# Designing a minibinder against Thoeris protein ThsB

The target is a bacterial Thoeris protein ThsB TIR-like domain-containing protein.

Target sequence: MGLLDFIFGAEKERRKRIFISFAIEDIEYRDYLVRQARKNNSPFDFIDMSAKKAWKQSEWKQKCRTKIKGCDGVIALISKRTYLASGARWEIKCALEEKIPTIGMQIKWNDKGAKPKELKNRKVIRWTWDNISNFIDKI

Starting binder: MKMDFKKMSAEQLKTEARAVLENPDVGSDMPGMMFEELLAQLKKKLGPEGAELARQLRRLEDEALQ

Predicted structure:
Amino acid sequence: MGLLDFIFGAEKERRKRIFISFAIEDIEYRDYLVRQARKNNSPFDFIDMSAKKAWKQSEWKQKCRTKIKGCDGVIALISKRTYLASGARWEIKCALEEKIPTIGMQIKWNDKGAKPKELKNRKVIRWTWDNISNFIDKI
Amino acid sequence: MKMDFKKMSAEQLKTEARAVLENPDVGSDMPGMMFEELLAQLKKKLGPEGAELARQLRRLEDEALQ
């Protein structure tokens, strides 16, 4: 075991890959979540379909499914806009089909949002670090 | 979202908390985690007065989510 292994070894093995599903209109909330996770040195990395390249519908779904299959969990950001966001809802459906652990999280402190039918049997948590950590610890 | 409650003075935090309590629409776009930080900073920087404001804000949250 080298000196670099001693310095870095233990902490690198705990990062979970978390797919964030969100309505495009809620991107500022997703950006805030990513920034806060980085600032807190959180034990997980966020993944999403924020690619800058336009994809054909079939290519987008294929690439999205591949990304979701590589994730340890999915957090769906829930607002009043979510049930109208067909892309985000497809991501949730995909995660459930692939049996990836999936939870909803309300983005506003005082608004549950409108839970889409894909999450009918899933919890929607409040956006707190404790709730996120509890989800991550169980997956 | 540009607001950083950790950098606010006790007086700024008190003003923000009271604004939300008087009119919840003032904070209607606030992310949940940002609300948690407001409550934490109130308790940290304002002592018993901050703890009371935080309890009032938590009650407002609970009523909104019922």

All structures and binding outcomes here are computational estimates, and none has been measured.

Candidate 1. Changing M to L at position 30, in a binder loop, is expected to give a weaker binder. Both residues form a backbone-to-backbone hydrogen bond with the target's W109, but only methionine also rests against it. Branched leucine probably fits this spot less well than the longer, flexible methionine. The starting design remains the baseline.

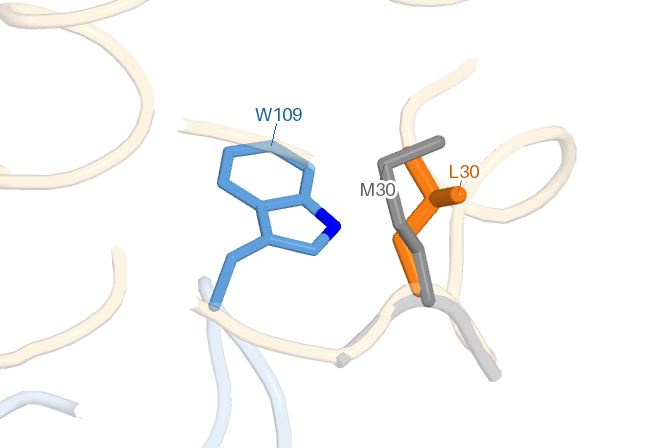
M to L at position 30 beside the target's W109, with the old side chain gray, the new one orange and target residues blue. Each close-up shows one of several predicted models, with close polar atoms joined by dashes; only those that persist from model to model count as bonds in the text.

Candidate 2. With D to S at position 29, in the same loop, the design is expected to be a weaker binder. The backbone hydrogen bond to the target's Y29 survives, but neutral serine cannot replace aspartate's salt bridge to the target's K108. That lost charge pair is the likely cost, and the baseline stays.

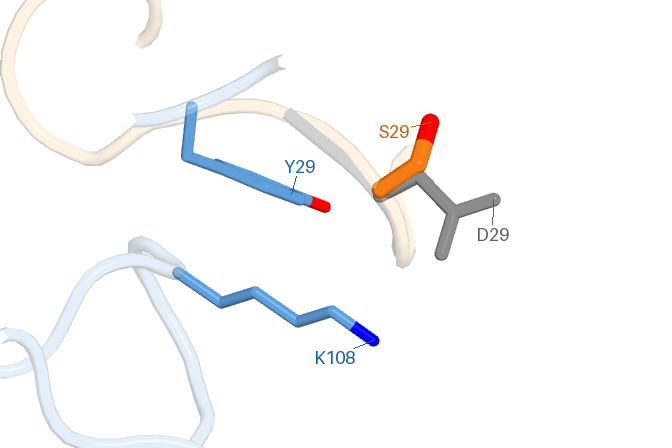
D to S at position 29, with the target's Y29 and K108.

Candidate 3. A to V at position 54, in the binder's third helix, leaves predicted binding about the same. Neither residue makes lasting contact with the target, so the added bulk seems to matter little. The change is not kept.

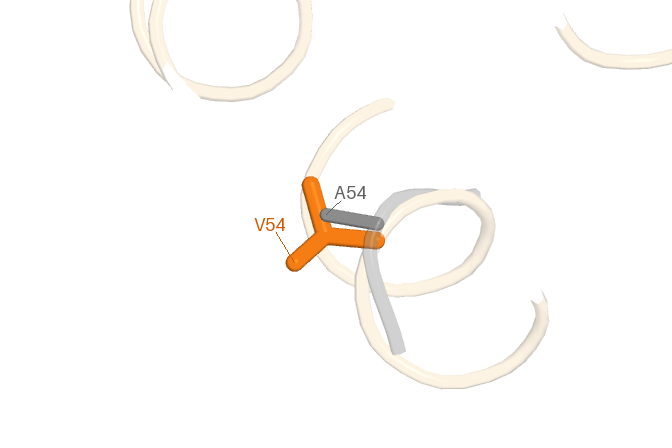
A to V at position 54, with no target residue near enough to draw.

Candidate 4. L to W at position 65, near the end of the third helix, is expected to make a much weaker binder. Leucine nestles among the target's Q106, N110, D111, K112 and R126, and its backbone hydrogen-bonds to K112. Tryptophan gains a hydrogen bond to the target's W109 backbone, but loses the K112 bond and the contacts with N110 and D111. Its broad ring may be too large to settle here, and leucine stays.

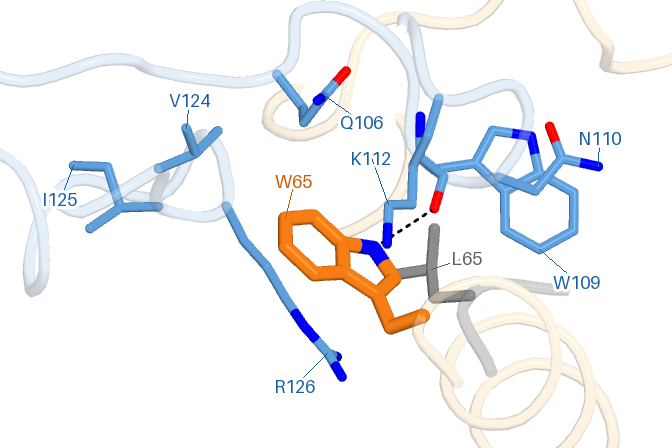
L to W at position 65, with the target's Q106, W109, N110, K112, V124, I125 and R126.

Candidate 5. A much weaker binder is also expected from L to A at position 65. Alanine touches only the target's K112, without the hydrogen bond, and a new contact between the binder's R58 and the target's R126 does not compensate. Alanine appears too small to fill the site, so the baseline is unchanged.

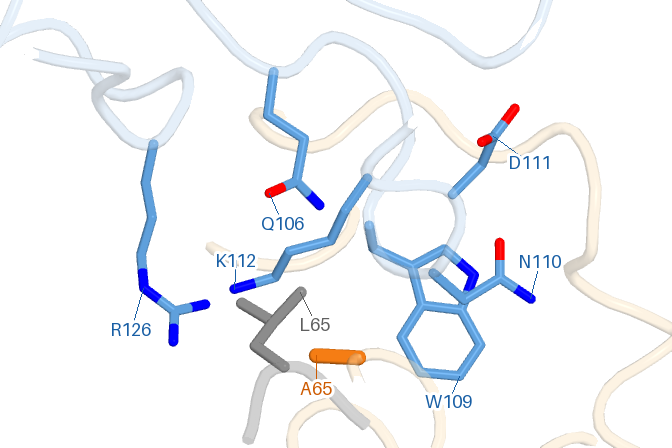
L to A at position 65, with the target's Q106, W109, N110, D111, K112 and R126.

Candidate 6. Changing V to F at position 20, in the first helix, is expected to give a much weaker binder. Valine lies against the target's W109, whereas the phenylalanine version cannot be placed reliably on the target. The ring may crowd that tryptophan, though an uncertain structure cannot confirm this. Valine stays.

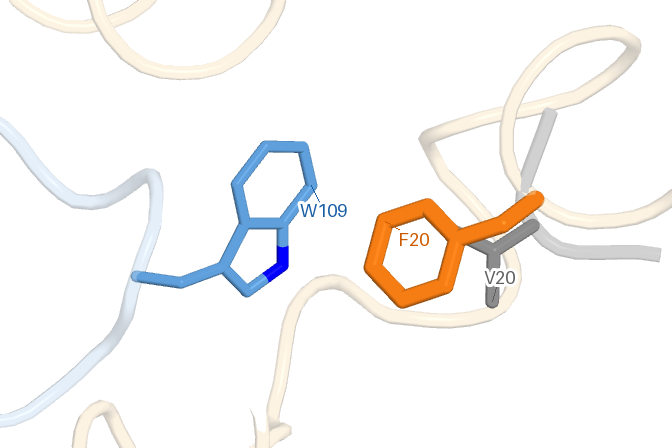
V to F at position 20, beside the target's W109.

Candidate 7. With E to Y at position 61, in the third helix, the design is expected to be a much weaker binder. Glutamate lies against the target's W109 and R126 and forms a salt bridge with the arginine. With tyrosine, the binder's placement becomes uncertain. A rigid ring may not fit where the slender polar side chain does, and the change is dropped.

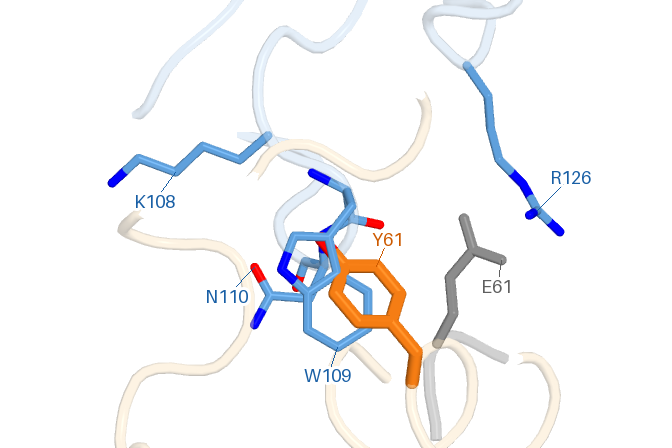
E to Y at position 61, with the variant overlaid on the earlier design's pose and the target's K108, W109, N110 and R126 shown.

Candidate 8. E to F at position 61 is likewise expected to yield a much weaker binder. Again, no dependable arrangement of the complex emerges. Phenylalanine lacks tyrosine's hydroxyl, so the shared ring is the likelier obstacle between the target's W109 and R126. The baseline holds.

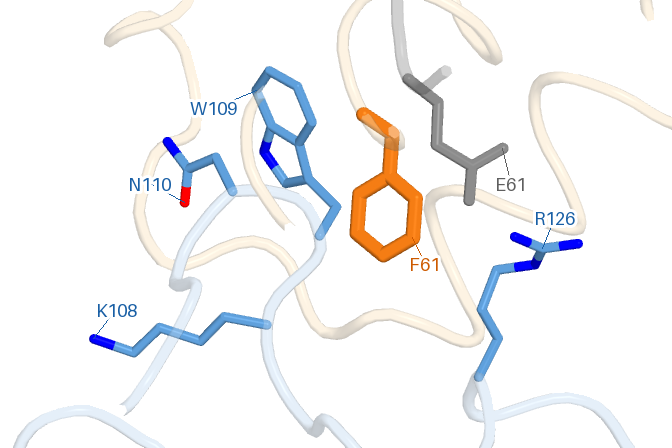
E to F at position 61, with the target's K108, W109, N110 and R126.

Candidate 9. Changing L to E at position 65 is expected to produce a much weaker binder. Glutamate keeps no persistent contact with the target, despite the positive K112 and R126 that flank leucine's site, although the binder's R58 now meets R126. Together with tryptophan and alanine, this suggests that the site prefers a medium-sized hydrophobic side chain. Leucine is retained.

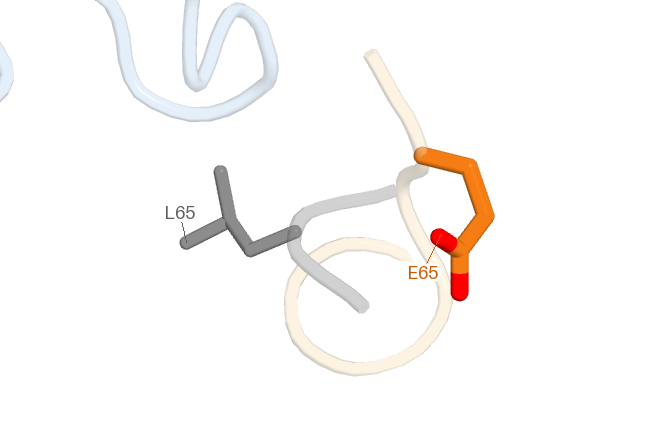
L to E at position 65, with the old binder overlaid on the new pose and no target residue close enough to draw.

Candidate 10. A weaker binder is expected from E to A at position 36, in the second helix. Glutamate leans against the target's T128, and alanine no longer reliably reaches the target. Side-chain length seems to be useful here even without a salt bridge, and glutamate stays.

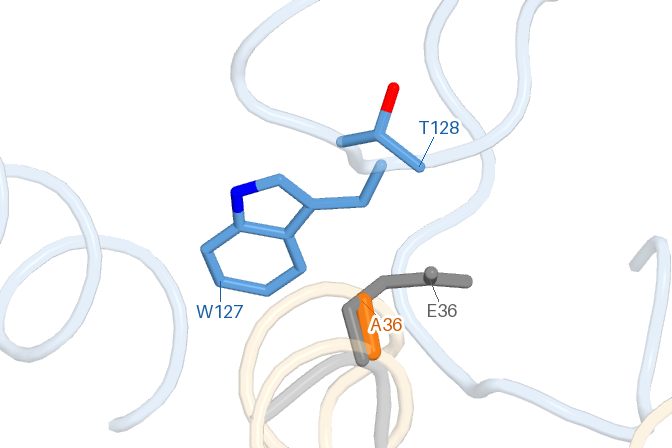
E to A at position 36, with the target's W127 and T128.

Candidate 11. F to L at position 35, also in the second helix, is expected to make a weaker binder. Both side chains touch the target's W109, but the backbone hydrogen bond from the binder's L65 to the target's K112 disappears. The aromatic ring may support the fit around W109 in a way that also steadies the third helix. The change is set aside.

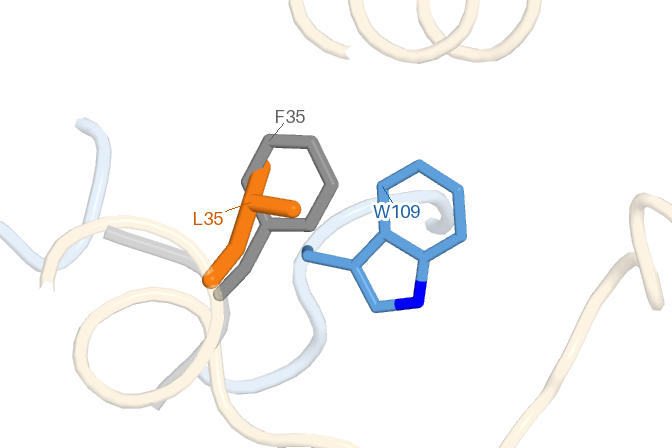
F to L at position 35, beside the target's W109.

Candidate 12. With M to I at position 34, in the same helix, the design is expected to be a much weaker binder. Isoleucine still meets the target's Y32, but the binder's P31 loses its contact with that tyrosine. Branching close to the backbone may disturb the local fit, though the contacts only partly explain so large a drop. Methionine stays.

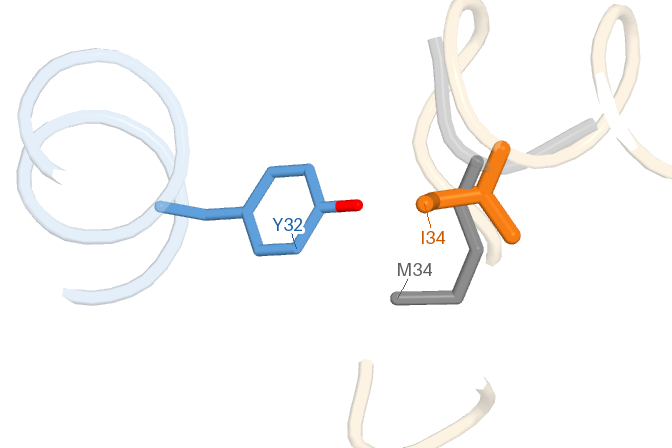
M to I at position 34, beside the target's Y32.

Candidate 13. Changing G to A at position 32, early in the second helix, is expected to give a weaker binder. The backbone-to-backbone hydrogen bond with the target's I107 remains, and the new methyl group touches the target's W109 and W127. These added contacts may reflect crowding where the two backbones come close. The baseline keeps its glycine.

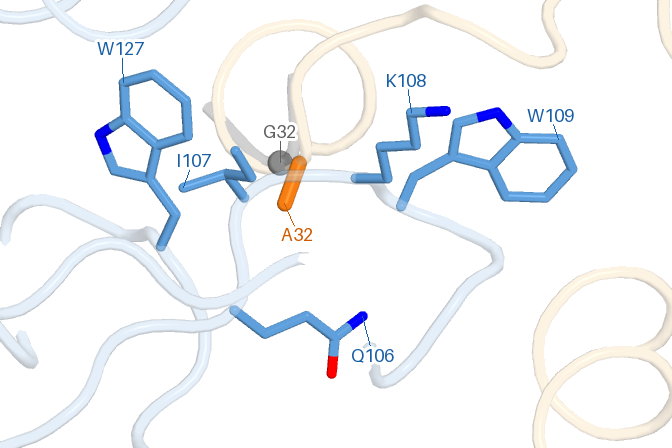
G to A at position 32, with the target's Q106, I107, K108, W109 and W127.

Candidate 14. Changing E to Q at position 61 is expected to give a stronger binder. Glutamine still lies against the target's W109 and R126, trades the salt bridge for a hydrogen bond to R126, and adds one to the W109 backbone. Its amide can donate as well as accept hydrogen bonds while keeping glutamate's slim shape, which probably suits this spot better than either a charge or a ring. This design becomes the baseline.

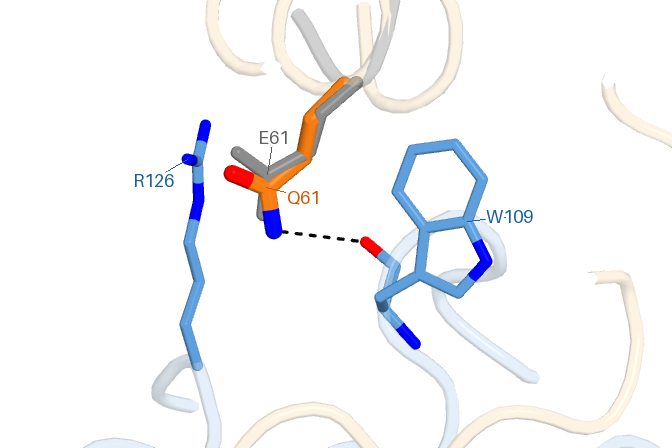
E to Q at position 61, with the target's W109 and R126.

Candidate 15. M to L at position 30, now alongside Q61, is again expected to make a weaker binder. This time leucine keeps both the backbone bond and the contact with the target's W109, while the binder's M1 loses touch with the target's Y32. Losing the W109 contact therefore cannot explain both results, and a subtler mismatch in shape seems more likely. Methionine stays.

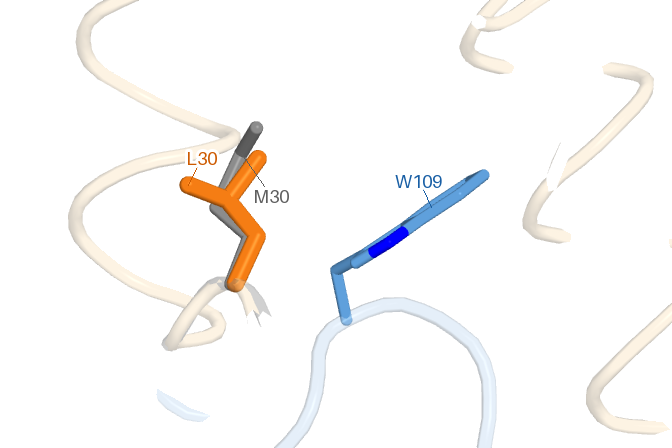
M to L at position 30 in the Q61 design, beside the target's W109.

Candidate 16. Predicted binding is essentially unchanged by L to M at position 60, in the third helix. Both side chains rest against the target's W109, so this position appears to accept either of these similarly sized hydrophobic residues. The baseline keeps leucine.

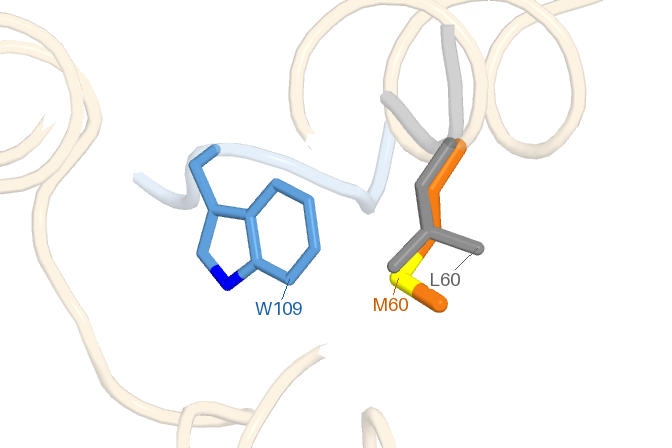
L to M at position 60, beside the target's W109.

Candidate 17. A much weaker binder is expected from L to I at position 57, in the same helix. Either residue only grazes the target's W109, but with isoleucine the binder's L60 loses its contact with that tryptophan. The effect is probably indirect, with the shifted branch point altering how the helix sits. The change is dropped.

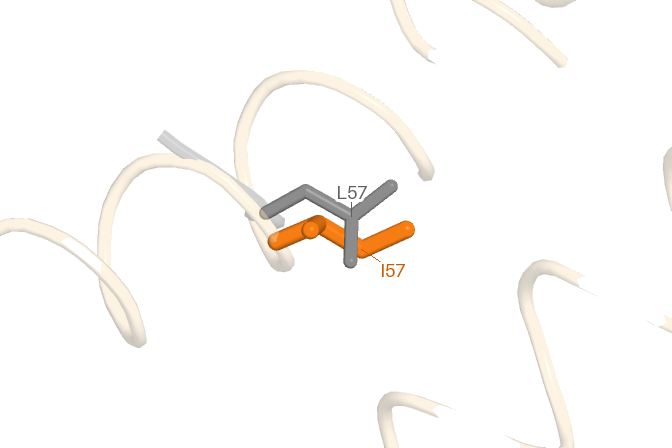
L to I at position 57, with no target residue near enough to draw.

Candidate 18. With G to A at position 27, in the loop after the first helix, the design is expected to be a stronger binder. The backbone hydrogen bond to the target's W109 persists, and the binder's P24 now touches W109 too. Alanine is less flexible than glycine and may hold the loop against the tryptophan. The change joins Q61 in the baseline.

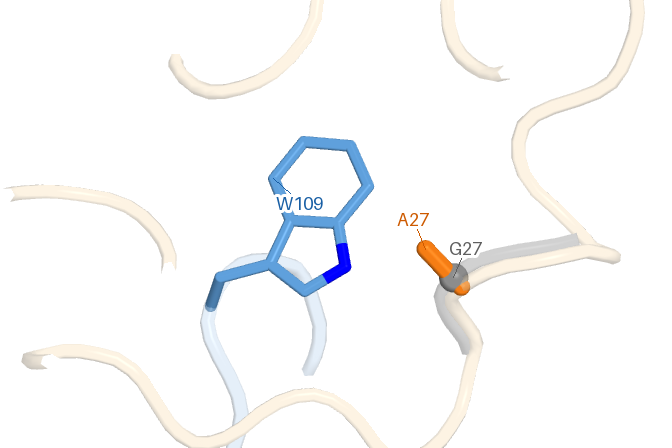
G to A at position 27, beside the target's W109.

The best design combines E to Q at position 61 with G to A at position 27. It is expected to be a much stronger binder than the starting design, and its interface is predicted with confidence.

Final binder: MKMDFKKMSAEQLKTEARAVLENPDVASDMPGMMFEELLAQLKKKLGPEGAELARQLRRLQDEALQ

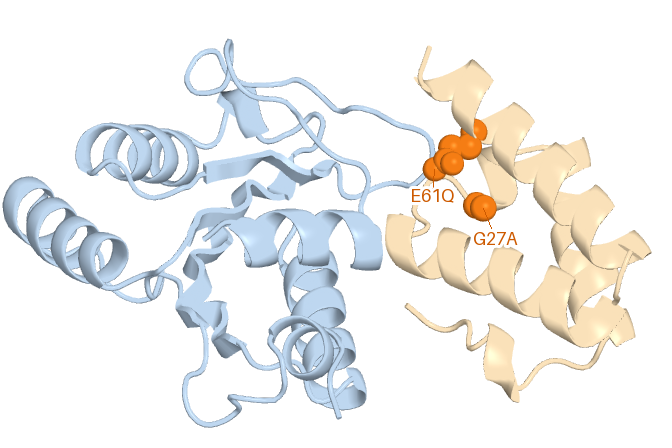
The whole final complex, with the target pale blue, the binder pale orange and the side chains that differ from the start as orange spheres.

The predictions favor a binder that closely surrounds the target's W109. The binder's V20, P24, M30, F35 and L60 supply hydrophobic contact, with methionine preferred to leucine at 30, phenylalanine preferred to leucine at 35, and either leucine or methionine acceptable at 60. Alanine at 27 and leucine at 57 seem to support that arrangement, while glutamine at 61 hydrogen-bonds to both the target's W109 backbone and R126.

Elsewhere, the binder is predicted to do best with leucine at 65 beside the target's K112, aspartate at 29 paired with K108, methionine at 34 against Y32, and glutamate at 36 reaching T128. Glycine is favored at binder position 32, where the backbone bonds to the target's I107. The binder's M1, P31, M33 and D62 also contribute contacts, but no alternatives were tried there.

The predictions argue against phenylalanine at 20, aromatic rings at 61, isoleucine at 34 or 57, and a tiny, bulky or acidic residue at 65. Overall, they favor closely fitted side chains and well-placed hydrogen bonds over added bulk.